A binder at this site had to cover a small nonpolar patch of proline, leucine, valine and alanine with glutamates around its edge. Nonpolar groups gain from being buried, whereas carboxylates need water or a polar partner. The target was a cyclic nucleotide-binding domain-containing protein from an Acidobacteriota bacterium, and the binder was a nanobody. All structures and outcomes here were computed, and none was tested experimentally.

Target sequence: MLTVLEKVEILQKVPLFRDVPTESLARIAAIAQEVALEPRKVLYKENAAADTMFVVLEGEISLVANGQERQKLGPHRVAGALALLASTPQPESAVALLPTVALEIDQQEFHDVMADDFNVTRGILRAVIRQMSAESQG

Starting nanobody: EVQLVESGGGLVQPGGSLRLSCVGSGRTDRIYVMGWYRQAPGQEPEFLARIWRTGNTNYADSVKGRFTISRDLAKSTVYLQMDYLKPEDTAVYYCNAVDRKTKSEAWGQGTQVTVSS

Predicted structure:
């Protein structure tokens, strides 16, 4: 079982949280629950409501749309973040490929953290904008 | 590469207990998860239990409450404590490890467990 400090150290390595101050990451760590996922476990399905997101600690998650694998996510990558933030249906199914441990974060709890700590919201916005800028240039 | 060696199998009466050990050697620094499977003659391999380097564990429903996985990181060893053994637990028990970098699996040669009166 990871401590809050250990969870913060992991979250610091996640690109989505790169610009979130350490104190604010502790609030995210406090709502993050460790889950162990067997191979072939479906975390969520394409077009389902965006109720959760998963930060990979160890293992690998496949993102699948229309029967085709779009991406594989290893440690420190996040499944389901954009749909969770936008409250839109998931664009892809997420399936564990290997024995996987992740941090599961509930949508409502995460939205509450964002509402209570603008440094979380600002850090995430900066990360999303940075990603959007990189995609348009490249 | 990682080499895995199981031990601790044997003949035991129904209701008895055994503790299996799996000692890893070689590139154990890249192993993120280790686990136990079993296979009886003519059957598909069955997952039993797994332990991640983080300390998280997972168990098959068939053995939950009777089997306990544990580890000693300093010795690169994983254990399977098996209690209240039944004749249907008779099988060859295999240790498994997954390399975080290559994603490949390593398997031991197995240890026989026989539960019989």
């Amino acid at each position: 079982m990871l401590t809050v400090l250990e969870k913060v150290e992991i979250l610091q390595k996640v690109p989505l949280f790169r610009d979130v101050p350490t104190e604010s990451l502790a609030r995210i760590a406090a709502i993050a629950q460790e889950v162990a996922l067997e191979p072939r476990k479906v975390l969520y399905k394409e077009n389902a409501a965006a109720d959760t997101m998963f930060v990979v600690l160890e293992g690998e998650i496949s993102l699948v749309a229309n029967g085709q694998e779009r991406q594989k996510l290893g440690p420190h990558r996040v499944a389901g973040a954009l749909a969770l933030l936008a409250s839109t249906p998931q664009p892809e199914s997420a399936v564990a490929l290997l024995p996987t441990v992740a941090l599961e974060i509930d949508q409502q709890e995460f939205h509450d953290v964002m509402a209570d700590d603008f440094n979380v919201t600002r850090g995430i916005l900066r990360a999303v904008i940075r990603q959007m800028s990189a995609e348009s240039q490249g | 590469e990682v080499q895995l060696v199981e031990s601790g199998g044997g003949l035991v009466q129904p209701g008895g207990s055994l503790r299996l050990s799996c000692v890893g050697s070689g590139r154990t620094d890249r192993i993120y998860v280790m686990g136990w499977y079993r296979q009886a003659p003519g059957q598909e391999p069955e997952f039993l239990a797994r332990i991640w380097r983080t300390g998280n564990t997972n168990y098959a429903d068939s053995v939950k409450g009777r089997f306990t996985i544990s580890r000693d990181l300093a010795k690169s060893t994983v254990y399977l404590q098996m209690d209240y053994l039944k004749p249907e637990d008779t099988a060859v028990y295999y240790c498994n490890a997954v390399d975080r970098k290559t994603k490949s699996e390593a398997w031991g040669q197995g240890t026989q467990v026989t539960v019989s009166s």

Residues are numbered sequentially along each chain, not by an antibody scheme. At the start, the binder's Val33, Arg50 and Trp52 gathered around target Pro99, while salt bridges reached target Glu38, Glu58 and Glu60. Each variant was made from, and compared with, the working design, the best one up to that point.

## Y32P and K103F

With Y32P in CDR1 and K103F in CDR3, the nanobody was predicted to bind far more weakly. Tyr32 had lain against target Glu58 and Gly59 and hydrogen-bonded to the Pro99 backbone, while Lys103 had paired with Glu60 and touched Leu98. Neither replacement could keep those polar bonds, but the variant could not be placed reliably, and either change might have been responsible.

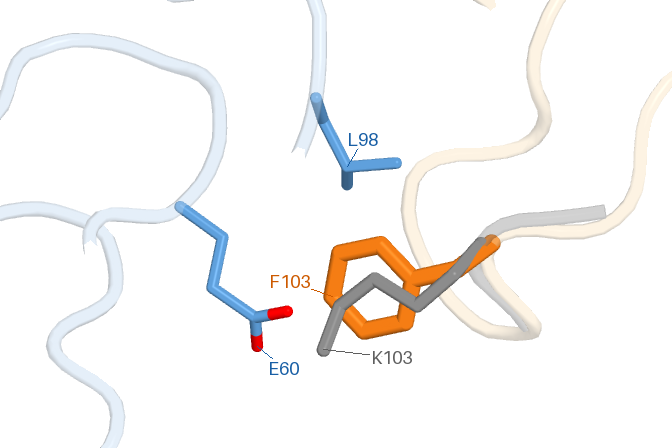
K103F near target Glu60 and Leu98, overlaid on the earlier pose, with the old side chain gray, the new one orange and target residues blue. In every panel, a dashed line is a polar contact in that particular model; the description keeps to bonds found in a majority of the models.

## N58I and R100D

N58I in CDR2 and R100D in CDR3 improved predicted binding. Binder position 58 traded a hydrogen bond to target Glu38 for packing against Ala36 and Glu38. Asp100 found no lasting partner, so the Arg100 salt bridge to target Glu58 disappeared, as did that between binder Lys103 and target Glu60. Added nonpolar contact may have outweighed exposed ion pairs, although the substitutions were not separated here. Both entered the working design.

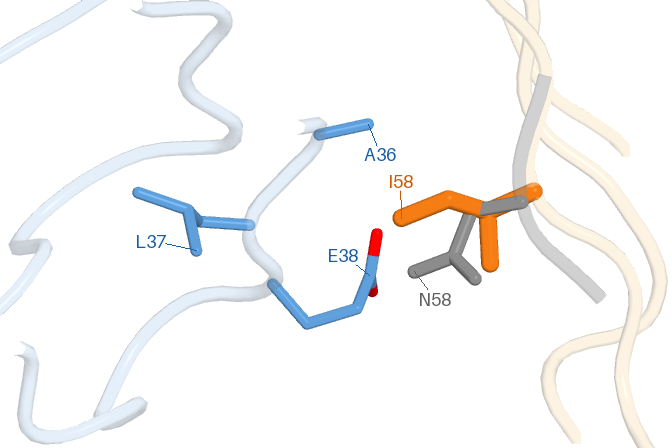
N58I beside target Ala36, Leu37 and Glu38.

## Y32K and I58F

Predicted binding fell sharply with Y32K and I58F. Lysine removed the ring that had rested on target Glu58 and Gly59, and phenylalanine put a larger, rigid group where isoleucine had met Ala36 and Glu38. No dependable pose emerged to show which mattered.

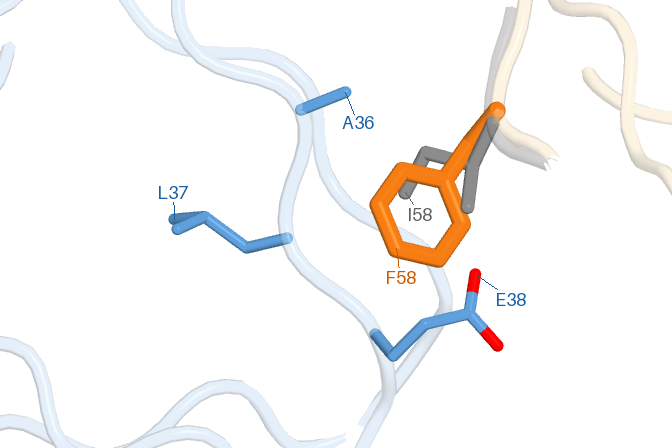
I58F overlaid on the earlier pose, near target Ala36, Leu37 and Glu38.

## W52F

The CDR2 substitution W52F was predicted to bind much more weakly. Trp52 had covered target Ala36, Pro99, Thr100 and Val101 and hydrogen-bonded to the Pro99 backbone. Phenylalanine is smaller and has no ring NH, which may have mattered in this background, but the model could not settle on a complex.

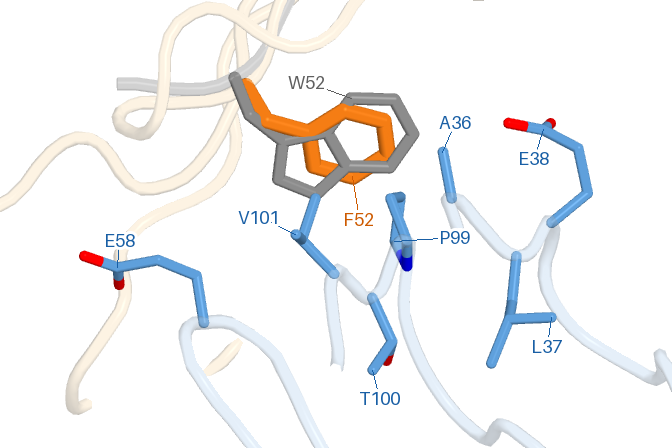
W52F overlaid on the earlier pose, with target residues including Ala36, Pro99, Thr100 and Val101.

## Y32M and I58L

Combining Y32M with I58L greatly reduced predicted binding. Methionine could not supply the tyrosine's hydrogen bond to target Pro99, and leucine moved the branch point of the side chain facing Ala36 and Glu38. Without a trustworthy pose, their effects could not be told apart.

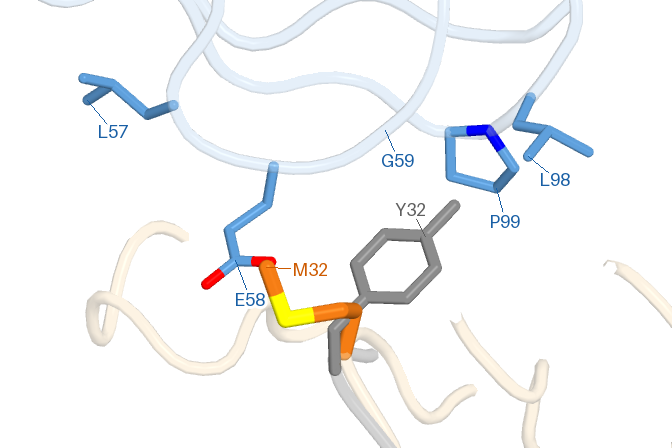
Y32M overlaid on the earlier pose, near target Glu58, Gly59 and Pro99.

## R50N and W52F

The variant carrying R50N and W52F, both in CDR2, was predicted to bind more tightly. Asn50 gave up the salt bridge to target Glu38 but stayed on Pro99, and Phe52 covered Pro99, Thr100 and Val101. The binder's framework residues Tyr37 and Phe47 now reached target Pro39, and its Ile58 reached Leu37.

Because W52F alone had fared badly, R50N made the difference in the presence of Phe52. Removing the long arginine plausibly let the framework approach the target. Both substitutions were carried forward.

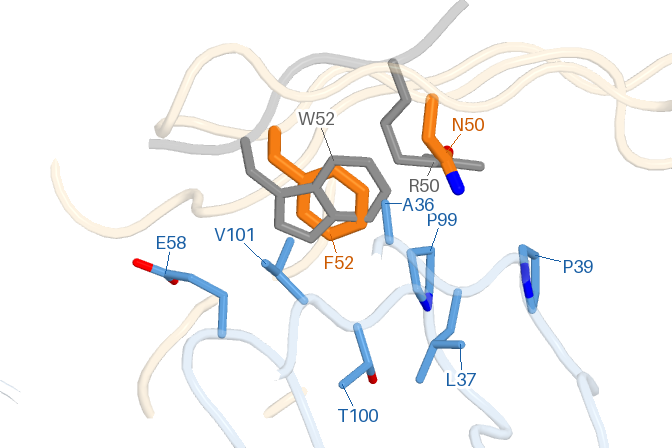
W52F and R50N, with target residues including Pro39, Pro99, Thr100 and Val101.

## F52W and K103R

F52W together with K103R reduced predicted binding. Tryptophan gained target Ala36 but left Thr100, and binder Ile58 lost Leu37. Arg103 kept the lysine's contacts with target Gly59 and Leu98 while exchanging Glu60 for Pro75. The larger side chains seemed to rearrange the packing without improving it, and the working design was retained.

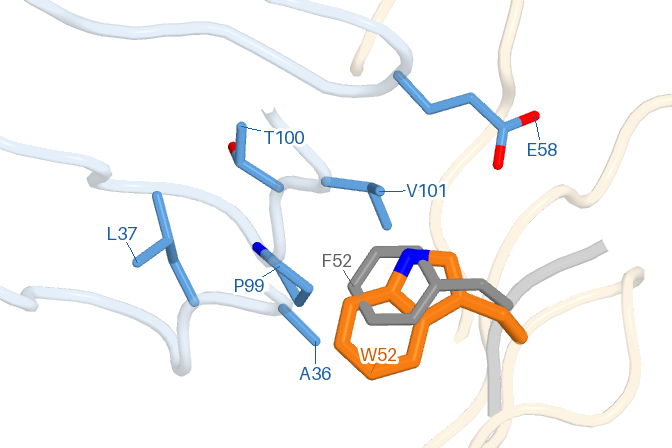
F52W with target residues including Ala36, Pro99, Thr100 and Val101.

## V33M

Predicted binding improved with V33M in CDR1. Valine had touched only target Pro99, whereas the longer, flexible methionine spanned Leu98 as well, probably burying more nonpolar surface.

The pose also shifted. Binder Tyr32 left target Glu58 and moved its hydrogen bond from the Pro99 backbone to that of Gly59. Binder Phe47 gained Pro99, and Phe52 exchanged Thr100 for Glu58. This variant became the working design.

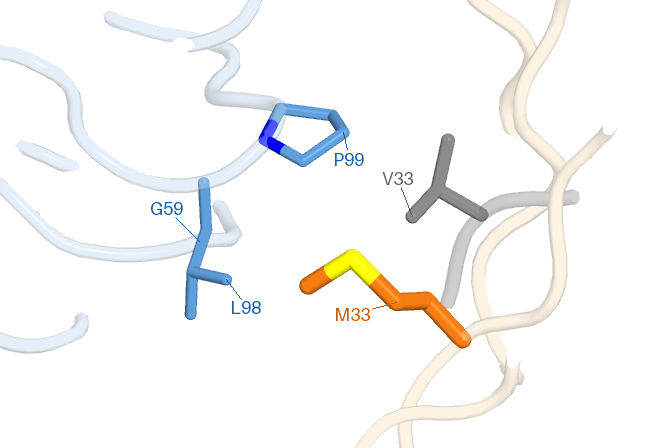
V33M beside target Gly59, Leu98 and Pro99.

## I58W and V98D

I58W with the CDR3 substitution V98D was predicted to bind far more weakly. Binder Ile58 now sat against target Ala36, Pro99, Thr100 and Val101, and binder Val98 against target Leu98. Tryptophan may have crowded the first spot, and aspartate would have brought charge to the second, but no reliable pose was available to check either idea.

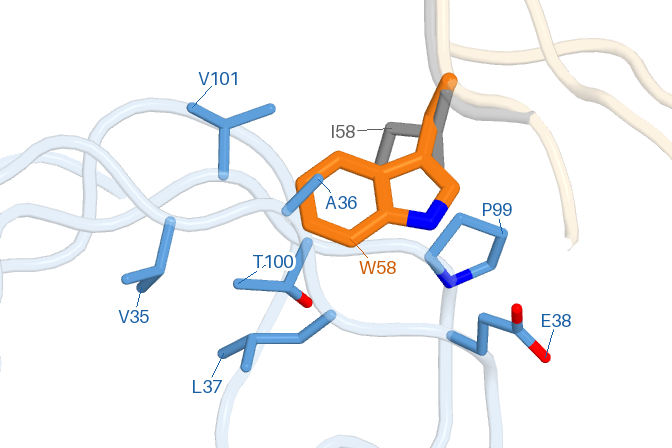
I58W overlaid on the earlier pose, with target residues including Ala36, Pro99, Thr100 and Val101.

## Y32R and N56V

Y32R and the CDR2 substitution N56V lowered predicted binding. Arg32 kept the hydrogen bond to the target's Gly59 backbone and added a salt bridge to Glu60, but lacked the tyrosine's packing on Gly59. Val56 could not replace the asparagine's hydrogen bond to target Glu58 and only grazed Glu58 and Val101. Binder Glu105 also left target Leu98. The new ion pair and a new backbone hydrogen bond from binder Asp61 to target Glu38 apparently did not cover these losses.

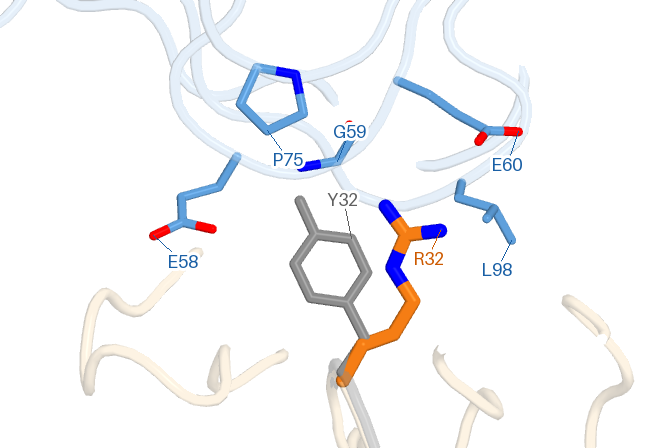
Y32R with target residues including Glu58, Gly59 and Glu60.

## D100R

Restoring the original CDR3 arginine through D100R sharply reduced predicted binding. Neither aspartate nor arginine held a stable contact with the target in this pose, so the contacts did not explain the result. An effect on the shape of the loop was one possibility.

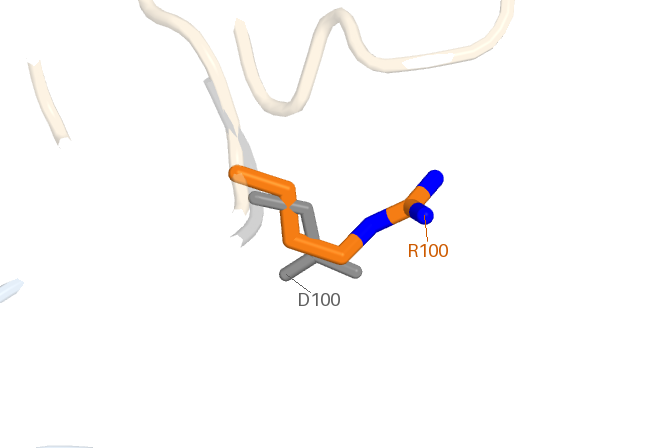
D100R, with no target residue close enough to be drawn.

## N50S

The N50S variant was predicted to bind more weakly. Serine still touched target Pro99, but binder Phe52 lost that proline and binder Glu105 lost target Leu98. Asparagine may have filled enough space to support the neighboring packing, which the smaller serine could not.

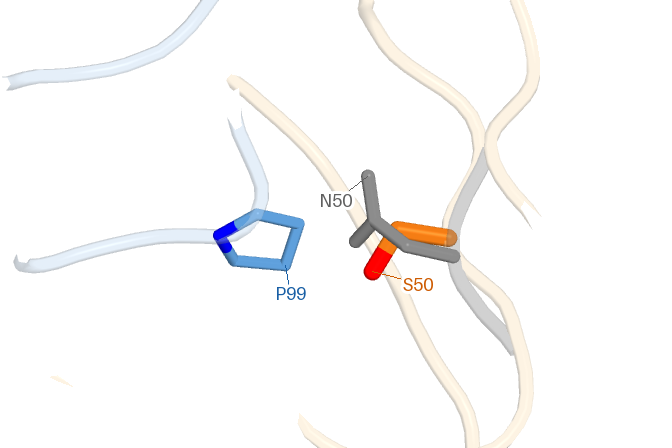
N50S beside target Pro99.

## F52I

Predicted binding declined with F52I. Of the phenylalanine's three target partners, isoleucine kept Glu58 and lost Pro99 and Val101. Binder Met33 and Tyr37 came away from target Leu98 and Pro39, and binder Thr54 lost its hydrogen bond to Glu58. New contacts from binder Tyr32 and Asn56 did not compensate, suggesting that a flat ring seated the wider interface better than a branched chain.

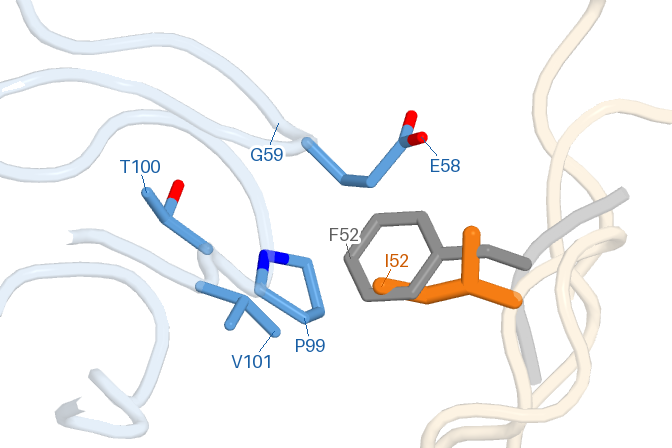
F52I with target residues including Glu58, Pro99 and Val101.

## N50R

The reversion N50R was predicted to bind much more weakly, and its pose was uncertain. Arginine had once bridged to target Glu38, but probably no longer fitted where asparagine lay against Pro99. This agreed with the earlier poor result for Arg50 alongside Phe52.

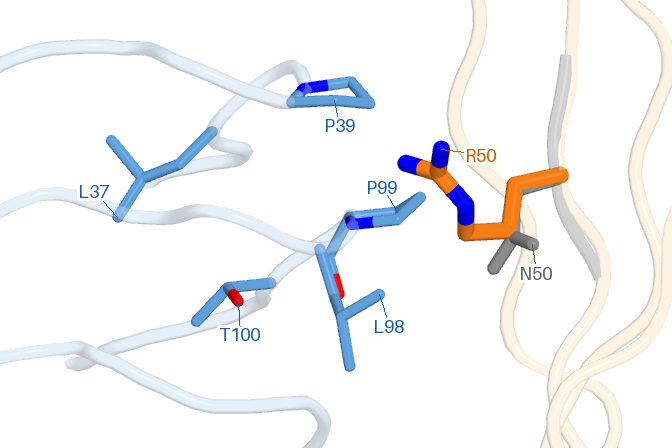
N50R overlaid on the earlier pose, with target residues including Pro39, Leu98 and Pro99.

## N50E and F52L

A large drop in predicted binding followed N50E and F52L. Glutamate introduced a negative charge next to target Pro99 on an already acidic site, and leucine removed the ring covering Glu58, Pro99 and Val101. Either could have been costly, and the model offered no credible placement.

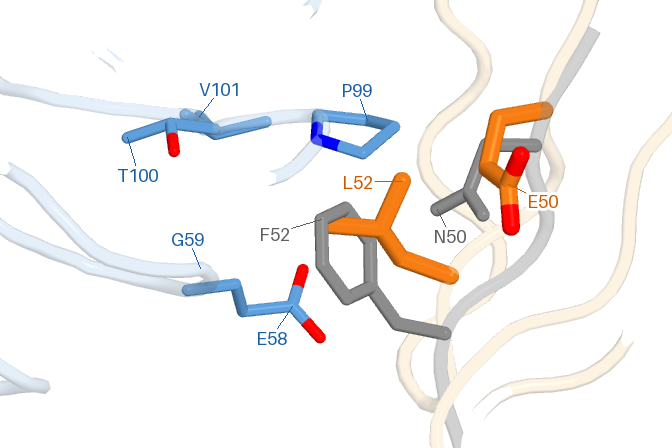
F52L and N50E overlaid on the earlier pose, near target Glu58, Pro99 and Val101.

## Y32N and F52V

With Y32N and F52V, predicted binding was greatly reduced. Asn32 hydrogen-bonded to target Glu58 instead of holding Gly59, and Val52 kept Glu58 and Val101 but missed Pro99. As with F52I, the binder's Met33, Tyr37 and Thr54 lost contacts, while its Asn56 gained target Glu34 and Val101. Shrinking both aromatic residues appeared to loosen the central packing.

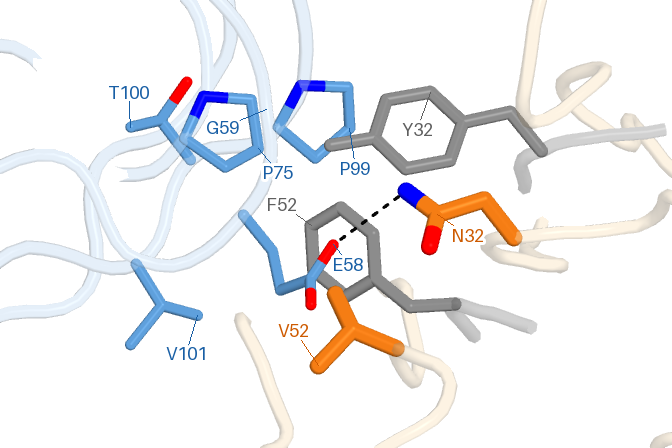
F52V and Y32N, with target residues including Glu58, Gly59, Pro99 and Val101.

## F52R and N56R

The nanobody with F52R and N56R was predicted to bind far more weakly. Arg52 formed a salt bridge with target Glu58 and a hydrogen bond to the Pro99 backbone, but lost the ring's packing on Pro99 and Val101. Arg56 left Glu58 to pair with Glu34 and touch Val101. Binder Tyr32, Met33 and Thr54 all lost packing, so matching the target's charge seemed a poor exchange for fitting its shape.

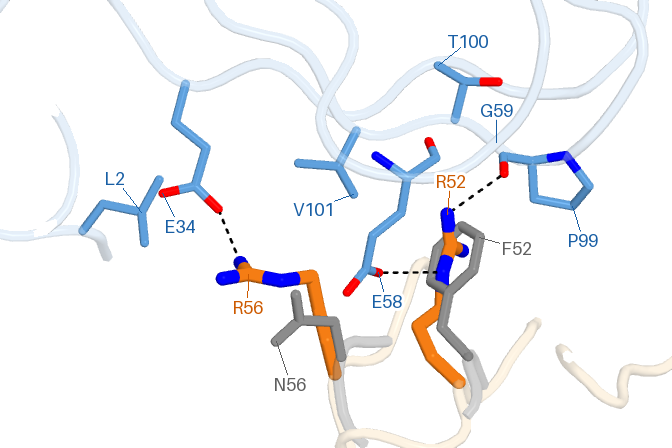
F52R and N56R, with target residues including Glu34, Glu58, Pro99 and Val101.

## F52W

On its own, F52W reduced predicted binding. Tryptophan kept all the phenylalanine's partners and added target Gly59 and Thr100. However, binder Ile58 lost target Thr100 and Val101, and binder Glu105 lost target Leu98. The larger ring apparently gained surface at the expense of other binder residues, so Phe52 stayed.

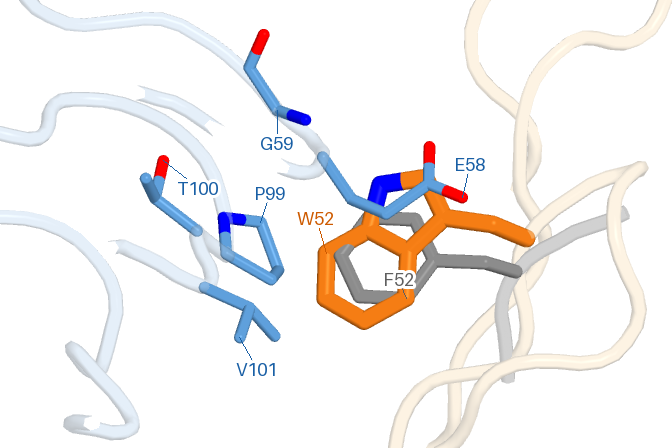
F52W with target Glu58, Gly59, Pro99, Thr100 and Val101.

## What the predictions favored

The best design overall carried V33M, R50N, W52F, N58I and R100D. It was predicted to bind far more tightly than the starting nanobody, with a confidently modelled interface.

Final nanobody: EVQLVESGGGLVQPGGSLRLSCVGSGRTDRIYMMGWYRQAPGQEPEFLANIFRTGNTIYADSVKGRFTISRDLAKSTVYLQMDYLKPEDTAVYYCNAVDDKTKSEAWGQGTQVTVSS

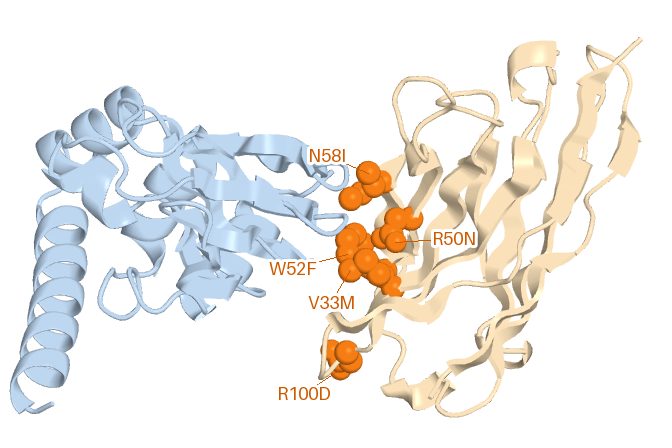
The final complex, with the target pale blue, the binder pale orange and side chains that differ from the start shown as orange spheres.

The predictions favored close, largely nonpolar packing around target Pro99. On the binder, that meant a long, flexible side chain at 33 to reach target Leu98, a compact neutral asparagine at 50, and a single aromatic ring at 52, provided that 50 was not arginine. Isoleucine at 58 covered target Ala36 and Pro99 through Val101, while framework Tyr37 and Phe47 covered Pro39. Binder Val98, Lys103 and Glu105 surrounded target Leu98.

At the edge, the favored design used neutral hydrogen bonds, from binder Tyr32 to the target's Gly59 backbone and from binder Thr54 and Asn56 to target Glu58. Every replacement of Tyr32, Asn56 or Ile58 fared worse, though always alongside another substitution. Aspartate was strongly preferred to arginine at binder position 100, for reasons the contacts did not reveal.

The changes to avoid in this final setting were arginine or serine at 50, an aliphatic side chain or tryptophan at 52, and positive charges added at the cost of packing. Despite the site's glutamates, the design with the tightest predicted binding made no salt bridge to the target.